User: The target is phosphoglycerate mutase from Pseudomonadota.

Target sequence: MDLILWRHAEAEPGEPDRGRRLTSKGLKQAERIAAWLESRLPDTTRILVSPADRAQQTALALGRKFRTVDELAPGMGVAALLAAAGWPDSREPVLVVGHQPTLGEAAALLLSGEAASWPVKKGALWWLSTRTRGGTTVVTLKVAIGPDLV

Starting minibinder: SETMEELYEREYPKGTGSQQFAYSIVYRAYERSERRAENTSSPAKKRKYRRAMKKLFQMMKELPELFQ

The two are predicted to dock like this:
Amino acid sequence: MDLILWRHAEAEPGEPDRGRRLTSKGLKQAERIAAWLESRLPDTTRILVSPADRAQQTALALGRKFRTVDELAPGMGVAALLAAAGWPDSREPVLVVGHQPTLGEAAALLLSGEAASWPVKKGALWWLSTRTRGGTTVVTLKVAIGPDLV
Amino acid sequence: SETMEELYEREYPKGTGSQQFAYSIVYRAYERSERRAENTSSPAKKRKYRRAMKKLFQMMKELPELFQ
Repeated sequence: MDLILWRHAEAEPGEPDRGRRLTSKGLKQAERIAAWLESRLPDTTRILVSPADRAQQTALALGRKFRTVDELAPGMGVAALLAAAGWPDSREPVLVVGHQPTLGEAAALLLSGEAASWPVKKGALWWLSTRTRGGTTVVTLKVAIGPDLV
Repeated sequence: SETMEELYEREYPKGTGSQQFAYSIVYRAYERSERRAENTSSPAKKRKYRRAMKKLFQMMKELPELFQ
């Protein structure tokens, strides 16, 4: 199963938190990553997006249908993310658009087996793959990339 | 109050193979954090590992309910 973790792009400060919108720079960050995904993201990918406006705006750059899920809202945790994604059982790739610290915590747990808070930059994407070899299941990092590199 | 081991032993057999894999990831991370908390003389690191254990215990409580 492929699990793709995408942090929302740069957002304006303000209140209410849920309504914070992307900056002009944030919109360009989302567009850069979306363009990079265009030829790489399978058409069958299930796209799950936080209800926060900044996550919605980030996902809109893809130009694909997506599902808004409360399990990815700010303040939700790794268990909610894994359950929403159907990890590790989804037959289709799953792309989640969400928030720190949850994305970095998920990446650390799945890749290292450690409970840690790894930094995931605004607009950055971490692409994980789960595979079984010789009866052993492993999680690998296919790519970690930010909008400044695409 | 229930221990992490008691919670894991109760929920693991109820899961599908893939759910069991998810439970094992969380449980092993908890055991590793517990070991590190025991083996460090740094009060700051000990607090860090105990916070990790608390988060992992909460994850183990939540995952079975979320999978149902």

Reply: Every structure and every effect on binding here is a computed prediction, not a measurement.

User: Does binding get worse or better with two binder changes, L to N at position 56 and L to Y at position 66?

Reply: Much worse, the prediction says. In the starting binder, L56 rests against the target's A115, and L66 against its A79 and A83. The variant cannot be placed reliably, so its contacts are unknown. Polar asparagine and bulky tyrosine could each be a poor match for these small nonpolar partners.

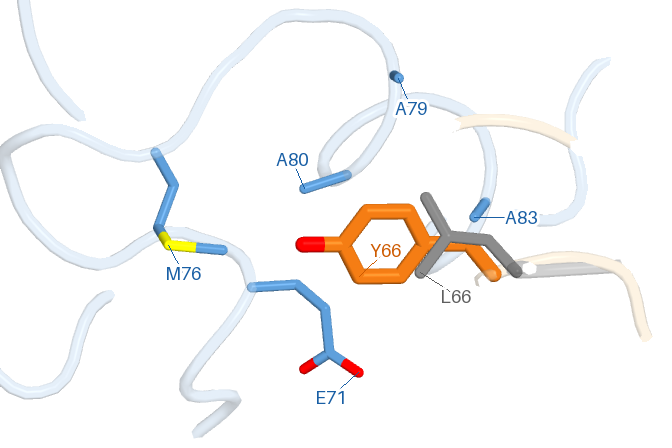
L to Y at position 66 near the target's A79, A80 and A83, with the old side chain gray, the new one orange and target residues blue. Each close-up shows one of several predicted models, with close polar atoms joined by dashes; the description keeps to bonds found in a majority of the models.

User: What would you anticipate from A to Y at position 29?

Reply: A large predicted decline. A29, on the binder's second helix, only grazes the target's L109 and G113, and the tyrosine variant has no dependable placement. There is probably too little room for a ring.

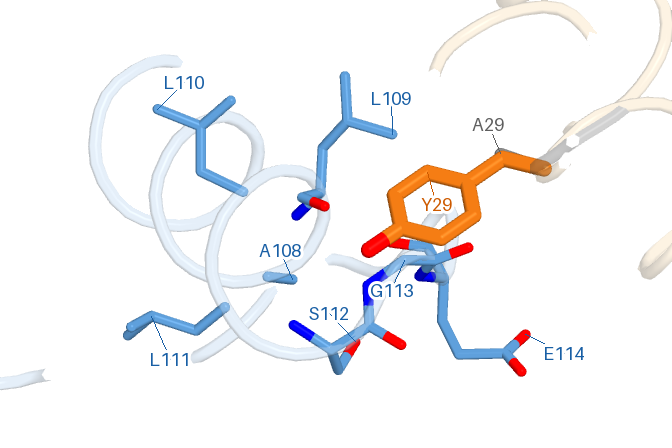
A to Y at position 29, overlaid on the earlier design's pose, near the target's L109, G113 and E114.

User: After I to K at position 25 and R to G at position 32, does the binder hold on more or less avidly?

Reply: Less avidly, by prediction. I25 lies against the target's L109, whereas K25 hydrogen bonds to the backbone of its L110. G32 loses the arginine's contact and backbone hydrogen bond with the target's G113. The binder's F21 picks up the target's V139, but the gains apparently fall short of the losses.

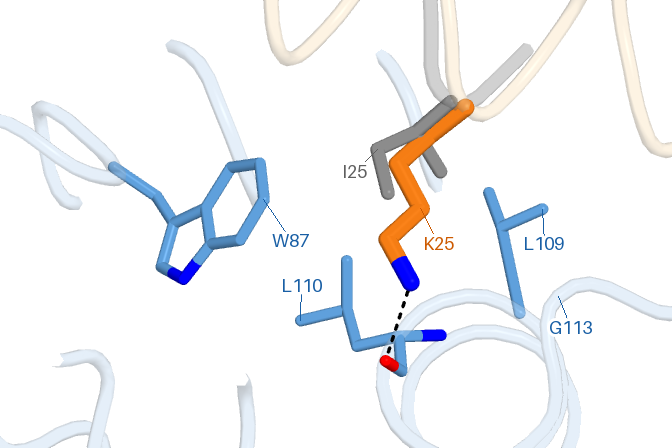
I to K at position 25, with the target's W87, L109 and L110.

User: Say whether G to P at position 17 raises binding.

Reply: It doesn't; predicted binding is about flat. Neither residue keeps in touch with the target, and the binder seems to tolerate a stiffer backbone here. The starting design remains the running best.

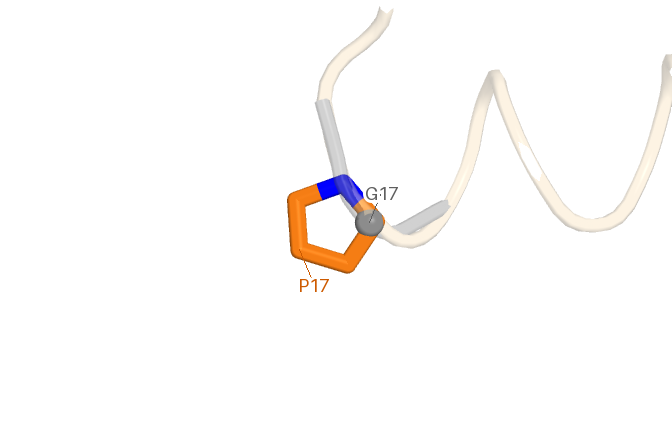
G to P at position 17, with no target residue near enough to draw.

User: Is binding worse or better with R to N at position 36 and M to I at position 59?

Reply: Worse, in the prediction. R36 forms a salt bridge with the target's E114, while the short, neutral N36 has no lasting partner. On the binder's third helix, M59 spans the target's V78 and A79, but the branched I59 reaches only V78. Either loss could be responsible.

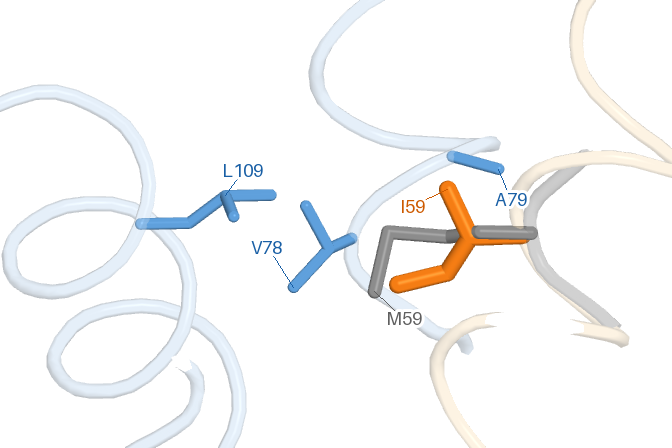
M to I at position 59, beside the target's V78, A79 and L109.

User: What would you expect from R to Q at position 32 with K to R at position 55?

Reply: A steep drop in predicted binding. R32 hydrogen bonds to the backbone of the target's G113, and K55 forms a salt bridge with its E105. The variant has no trustworthy bound arrangement, so the fate of those contacts is unknown. Keeping a positive charge at 55 is not enough to preserve binding in this pair.

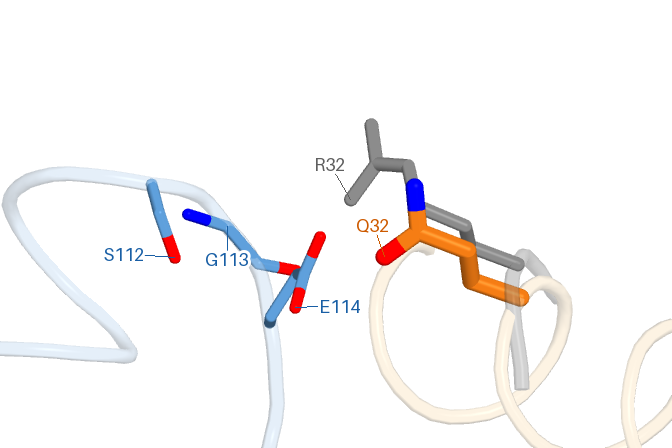
R to Q at position 32, near the target's S112, G113 and E114.

User: Does the binder bind more or less avidly after L to W at position 63?

Reply: Far less avidly, as modelled. L63 sits against the target's A79, and W63 keeps that contact while adding the target's L82. The contacts alone don't explain the decline, though so large a ring may disturb how the helices settle together.

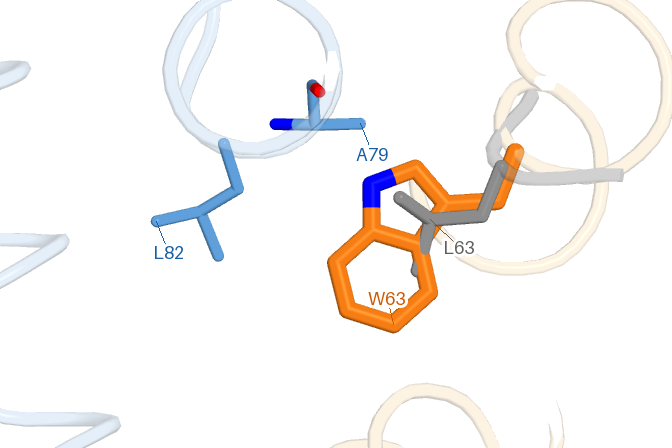
L to W at position 63, with the target's A79 and L82.

User: Does E to K at position 62 raise binding?

Reply: No, it is predicted to lower it sharply. E62 only brushes the target's A79, yet the lysine variant finds no convincing position on the target. That faint contact doesn't account for the effect. Reversing the charge might upset the binder's own electrostatics.

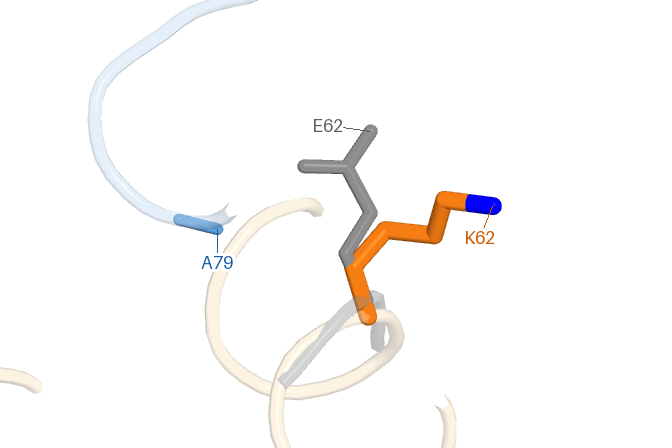
E to K at position 62, near the target's A79.

User: Does binding get worse or better with A to G at position 22 and F to L at position 67?

Reply: Worse, according to the prediction. A22 nestles against the target's W87, which G22 hardly reaches. L67 keeps the phenylalanine's contact with the target's A83. Elsewhere, the binder's F21 gains the target's V139, and its S18 no longer leans on the target's D89. Glycine removes nonpolar surface and tends to loosen helices, but the smaller side chain at 67 may also contribute.

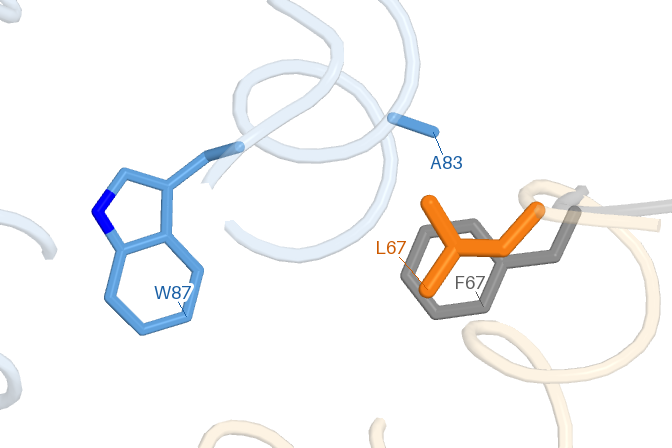
F to L at position 67, with the target's A83 and W87.

User: What outcome would you anticipate from F to Y at position 21 and L to R at position 66?

Reply: Essentially no change in predicted binding. Y21 keeps a ring against the target's W87 and T137, as F21 does. L66 contacts the target's A79 and A83, while R66 shifts to A80 and A83, perhaps using its hydrocarbon stem in place of leucine. The binder's M59 loses A79. The pair is tolerated but not carried forward.

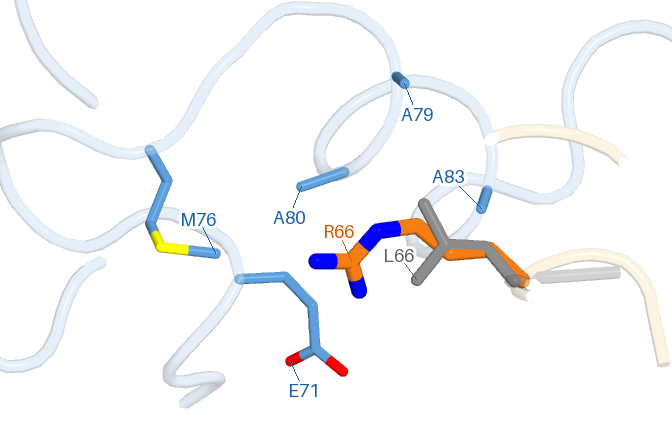
L to R at position 66, near the target's A79, A80 and A83.

User: After R to K at both positions 32 and 36, is binding more or less avid?

Reply: More avid, by prediction, and this variant becomes the running best. K32 gives up the arginine's contact and hydrogen bond with the target's G113 and lies against its E114 instead. K36 keeps the salt bridge to E114. Slimmer positive side chains may fit better around that acidic loop residue, though neither change can be credited alone.

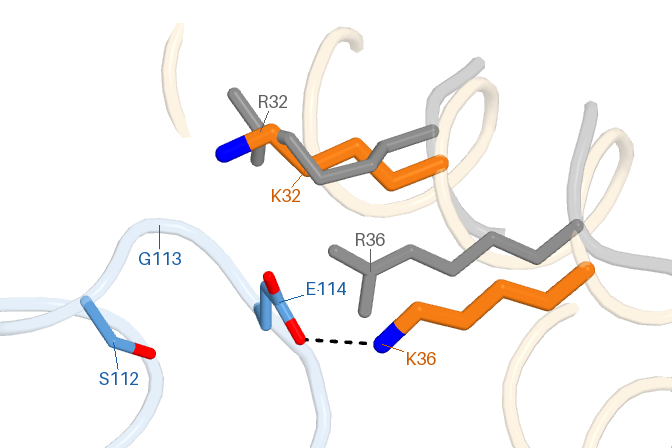
R to K at positions 32 and 36, with the target's S112, G113 and E114.

User: With those lysines in place, say whether A to F at position 22 and K to Q at position 36 raise binding.

Reply: They don't; predicted binding falls a long way. F22 keeps the alanine's contact with the target's W87 and adds its L82, but Q36 loses the salt bridge and scarcely meets the target's E114. The binder's L66 gains the target's A80, while its F67 loses A83. The lost charge pair, a ring that nudges the binder out of position, or both could be the cause.

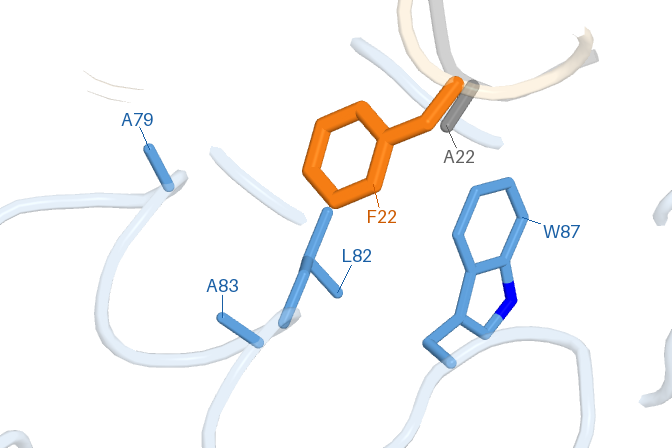
A to F at position 22, among the target's L82, A83 and W87.

User: Is binding worse or better with A to K at position 52?

Reply: Much worse, as computed. A52 just skims the target's A115, whereas K52 presses against it and hydrogen bonds to its backbone. These added contacts don't explain the result. One possibility is that confining a long, charged side chain here costs more than the bond returns.

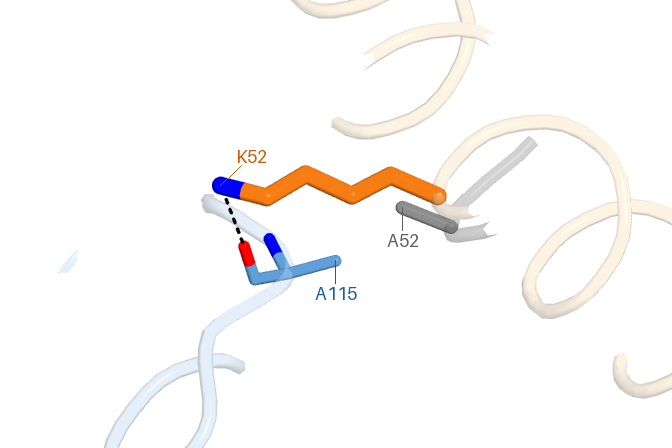
A to K at position 52, beside the target's A115.

User: What would you anticipate from L to Q at position 56?

Reply: A large predicted decline. L56 covers the target's A115, and with glutamine the binder has no reliable placement. This change comes alone, and the earlier variant with asparagine here fares similarly, so the site probably needs a nonpolar side chain.

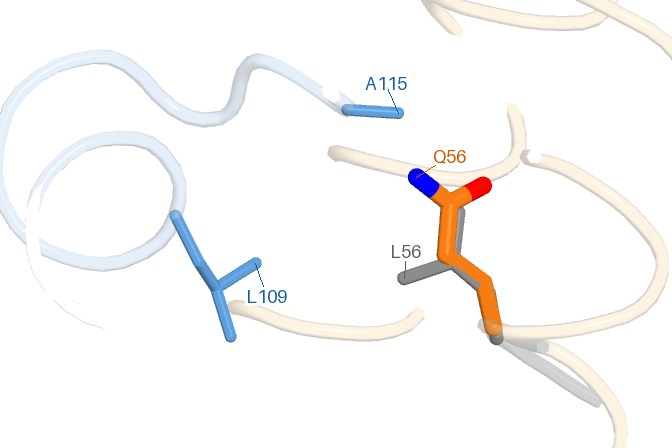
L to Q at position 56, near the target's L109 and A115.

User: After L to A at position 66 and F to V at position 67, does the binder bind more or less avidly?

Reply: Far less avidly, the prediction indicates. L66 reaches the target's A79 and A83, but A66 keeps only A83. V67 makes only glancing contact with A83, where F67 sits snugly. The target's alanines offer little bulk, so the binder probably has to supply the reach, and shortening both side chains leaves this patch thinly covered.

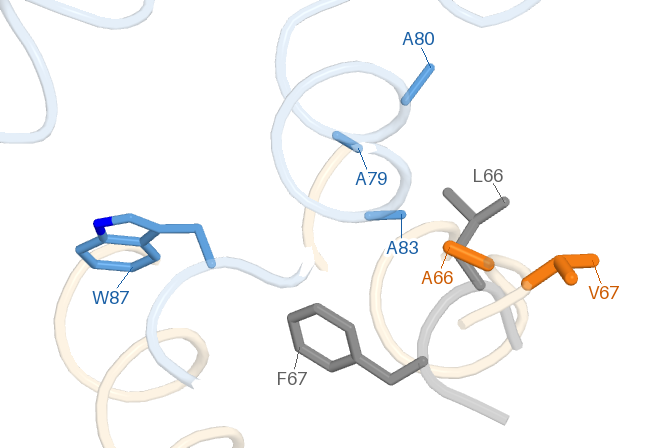
L to A at position 66 and F to V at position 67, facing the target's A79, A80 and A83.

User: Do F to H at position 21 and K to S at position 32 raise binding?

Reply: No, they are predicted to lower it greatly. In the running best, F21 lies against the target's W87, T137 and V139, while H21 only hydrogen bonds to T137. S32 replaces the lysine's close fit against the target's E114 with a hydrogen bond. The binder's I25 gains W87, but the new interactions seem a poor trade for the lost ring contacts and positive charge.

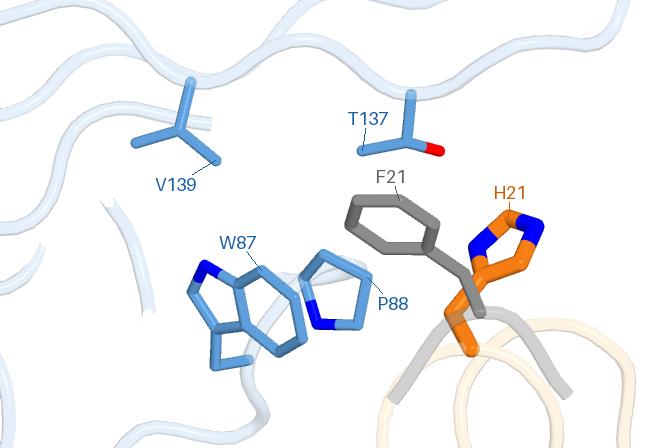
F to H at position 21, with the target's W87, T137 and V139.

User: Does binding get worse or better with R to K at position 28 and K to I at position 55?

Reply: Much worse, in the prediction. Neither residue at 28 has a consistent partner on the target. I55 loses the lysine's salt bridge to the target's E105 and makes nothing in return. That is the likelier cause, although an indirect effect from position 28 cannot be excluded.

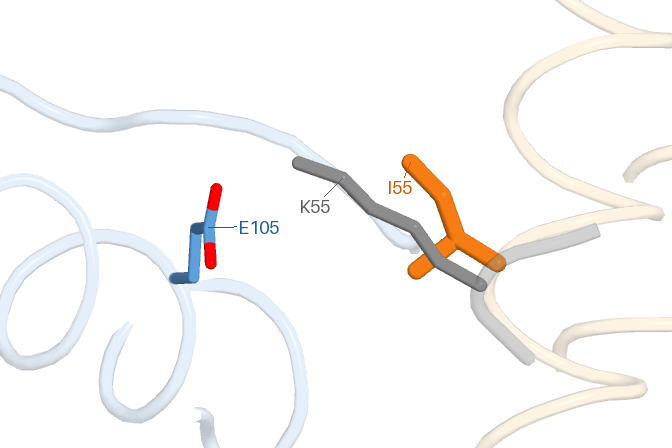
K to I at position 55, near the target's E105.

User: What would you expect from A to I at position 22?

Reply: A large improvement in predicted binding, making this the running best. A22 touches the target's W87, while I22 meets both W87 and P88, and the binder's I25 now reaches W87 too. Isoleucine seems to fill a nonpolar space that alanine and glycine leave open, without the bulk of phenylalanine.

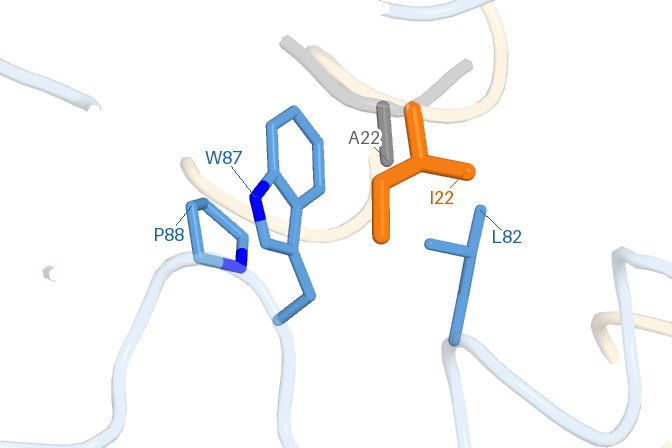
A to I at position 22, with the target's L82, W87 and P88.

User: Which design is best overall?

Reply: The one carrying A to I at position 22 and R to K at positions 32 and 36. It is predicted to bind far better than the start, with a confidently modelled interface.

Final sequence: SETMEELYEREYPKGTGSQQFIYSIVYRAYEKSERKAENTSSPAKKRKYRRAMKKLFQMMKELPELFQ

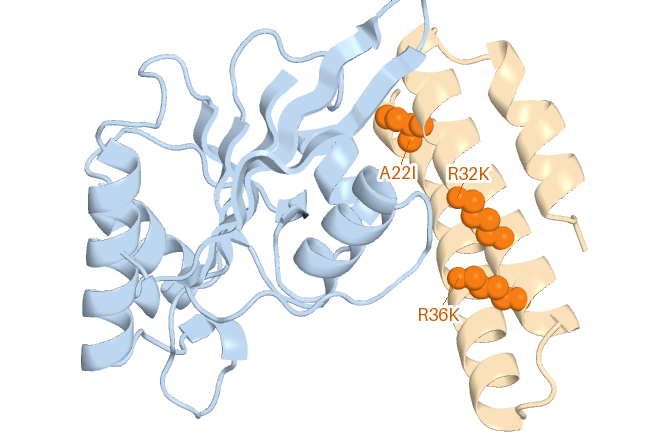
The whole final complex, with the target pale blue, the binder pale orange and the side chains that differ from the start as orange spheres.

User: What does this target want from a binder?

Reply: The predictions favor two helices with well-fitted nonpolar side chains, supported by salt bridges. On the binder's second helix, they favor an aromatic ring like F21 against the target's W87 and T137, a medium-sized nonpolar I22 against W87 and P88, and I25 against W87 and L109. The clearest single gain is at 22. The binder's S18 also hydrogen bonds to the target's D89, though no variant changes that serine.

On the third helix, they favor nonpolar L56 against the target's A115, and M59, L63, L66 and F67 along its helical stretch of V78, A79 and A83. Position 66 can also take arginine, at least alongside tyrosine at 21. For the target's acids, they favor binder lysines: K32 and K36 at E114, and K55 at E105.

The predictions argue against large rings at binder positions 29 and 63, lysine at 52 or 62, and a polar residue at 56. Shrinking 66 and 67 together also fares badly, as do the paired changes that remove a salt bridge. An extra contact or hydrogen bond is no guarantee of better predicted binding; the side chain's size and chemistry have to suit the site.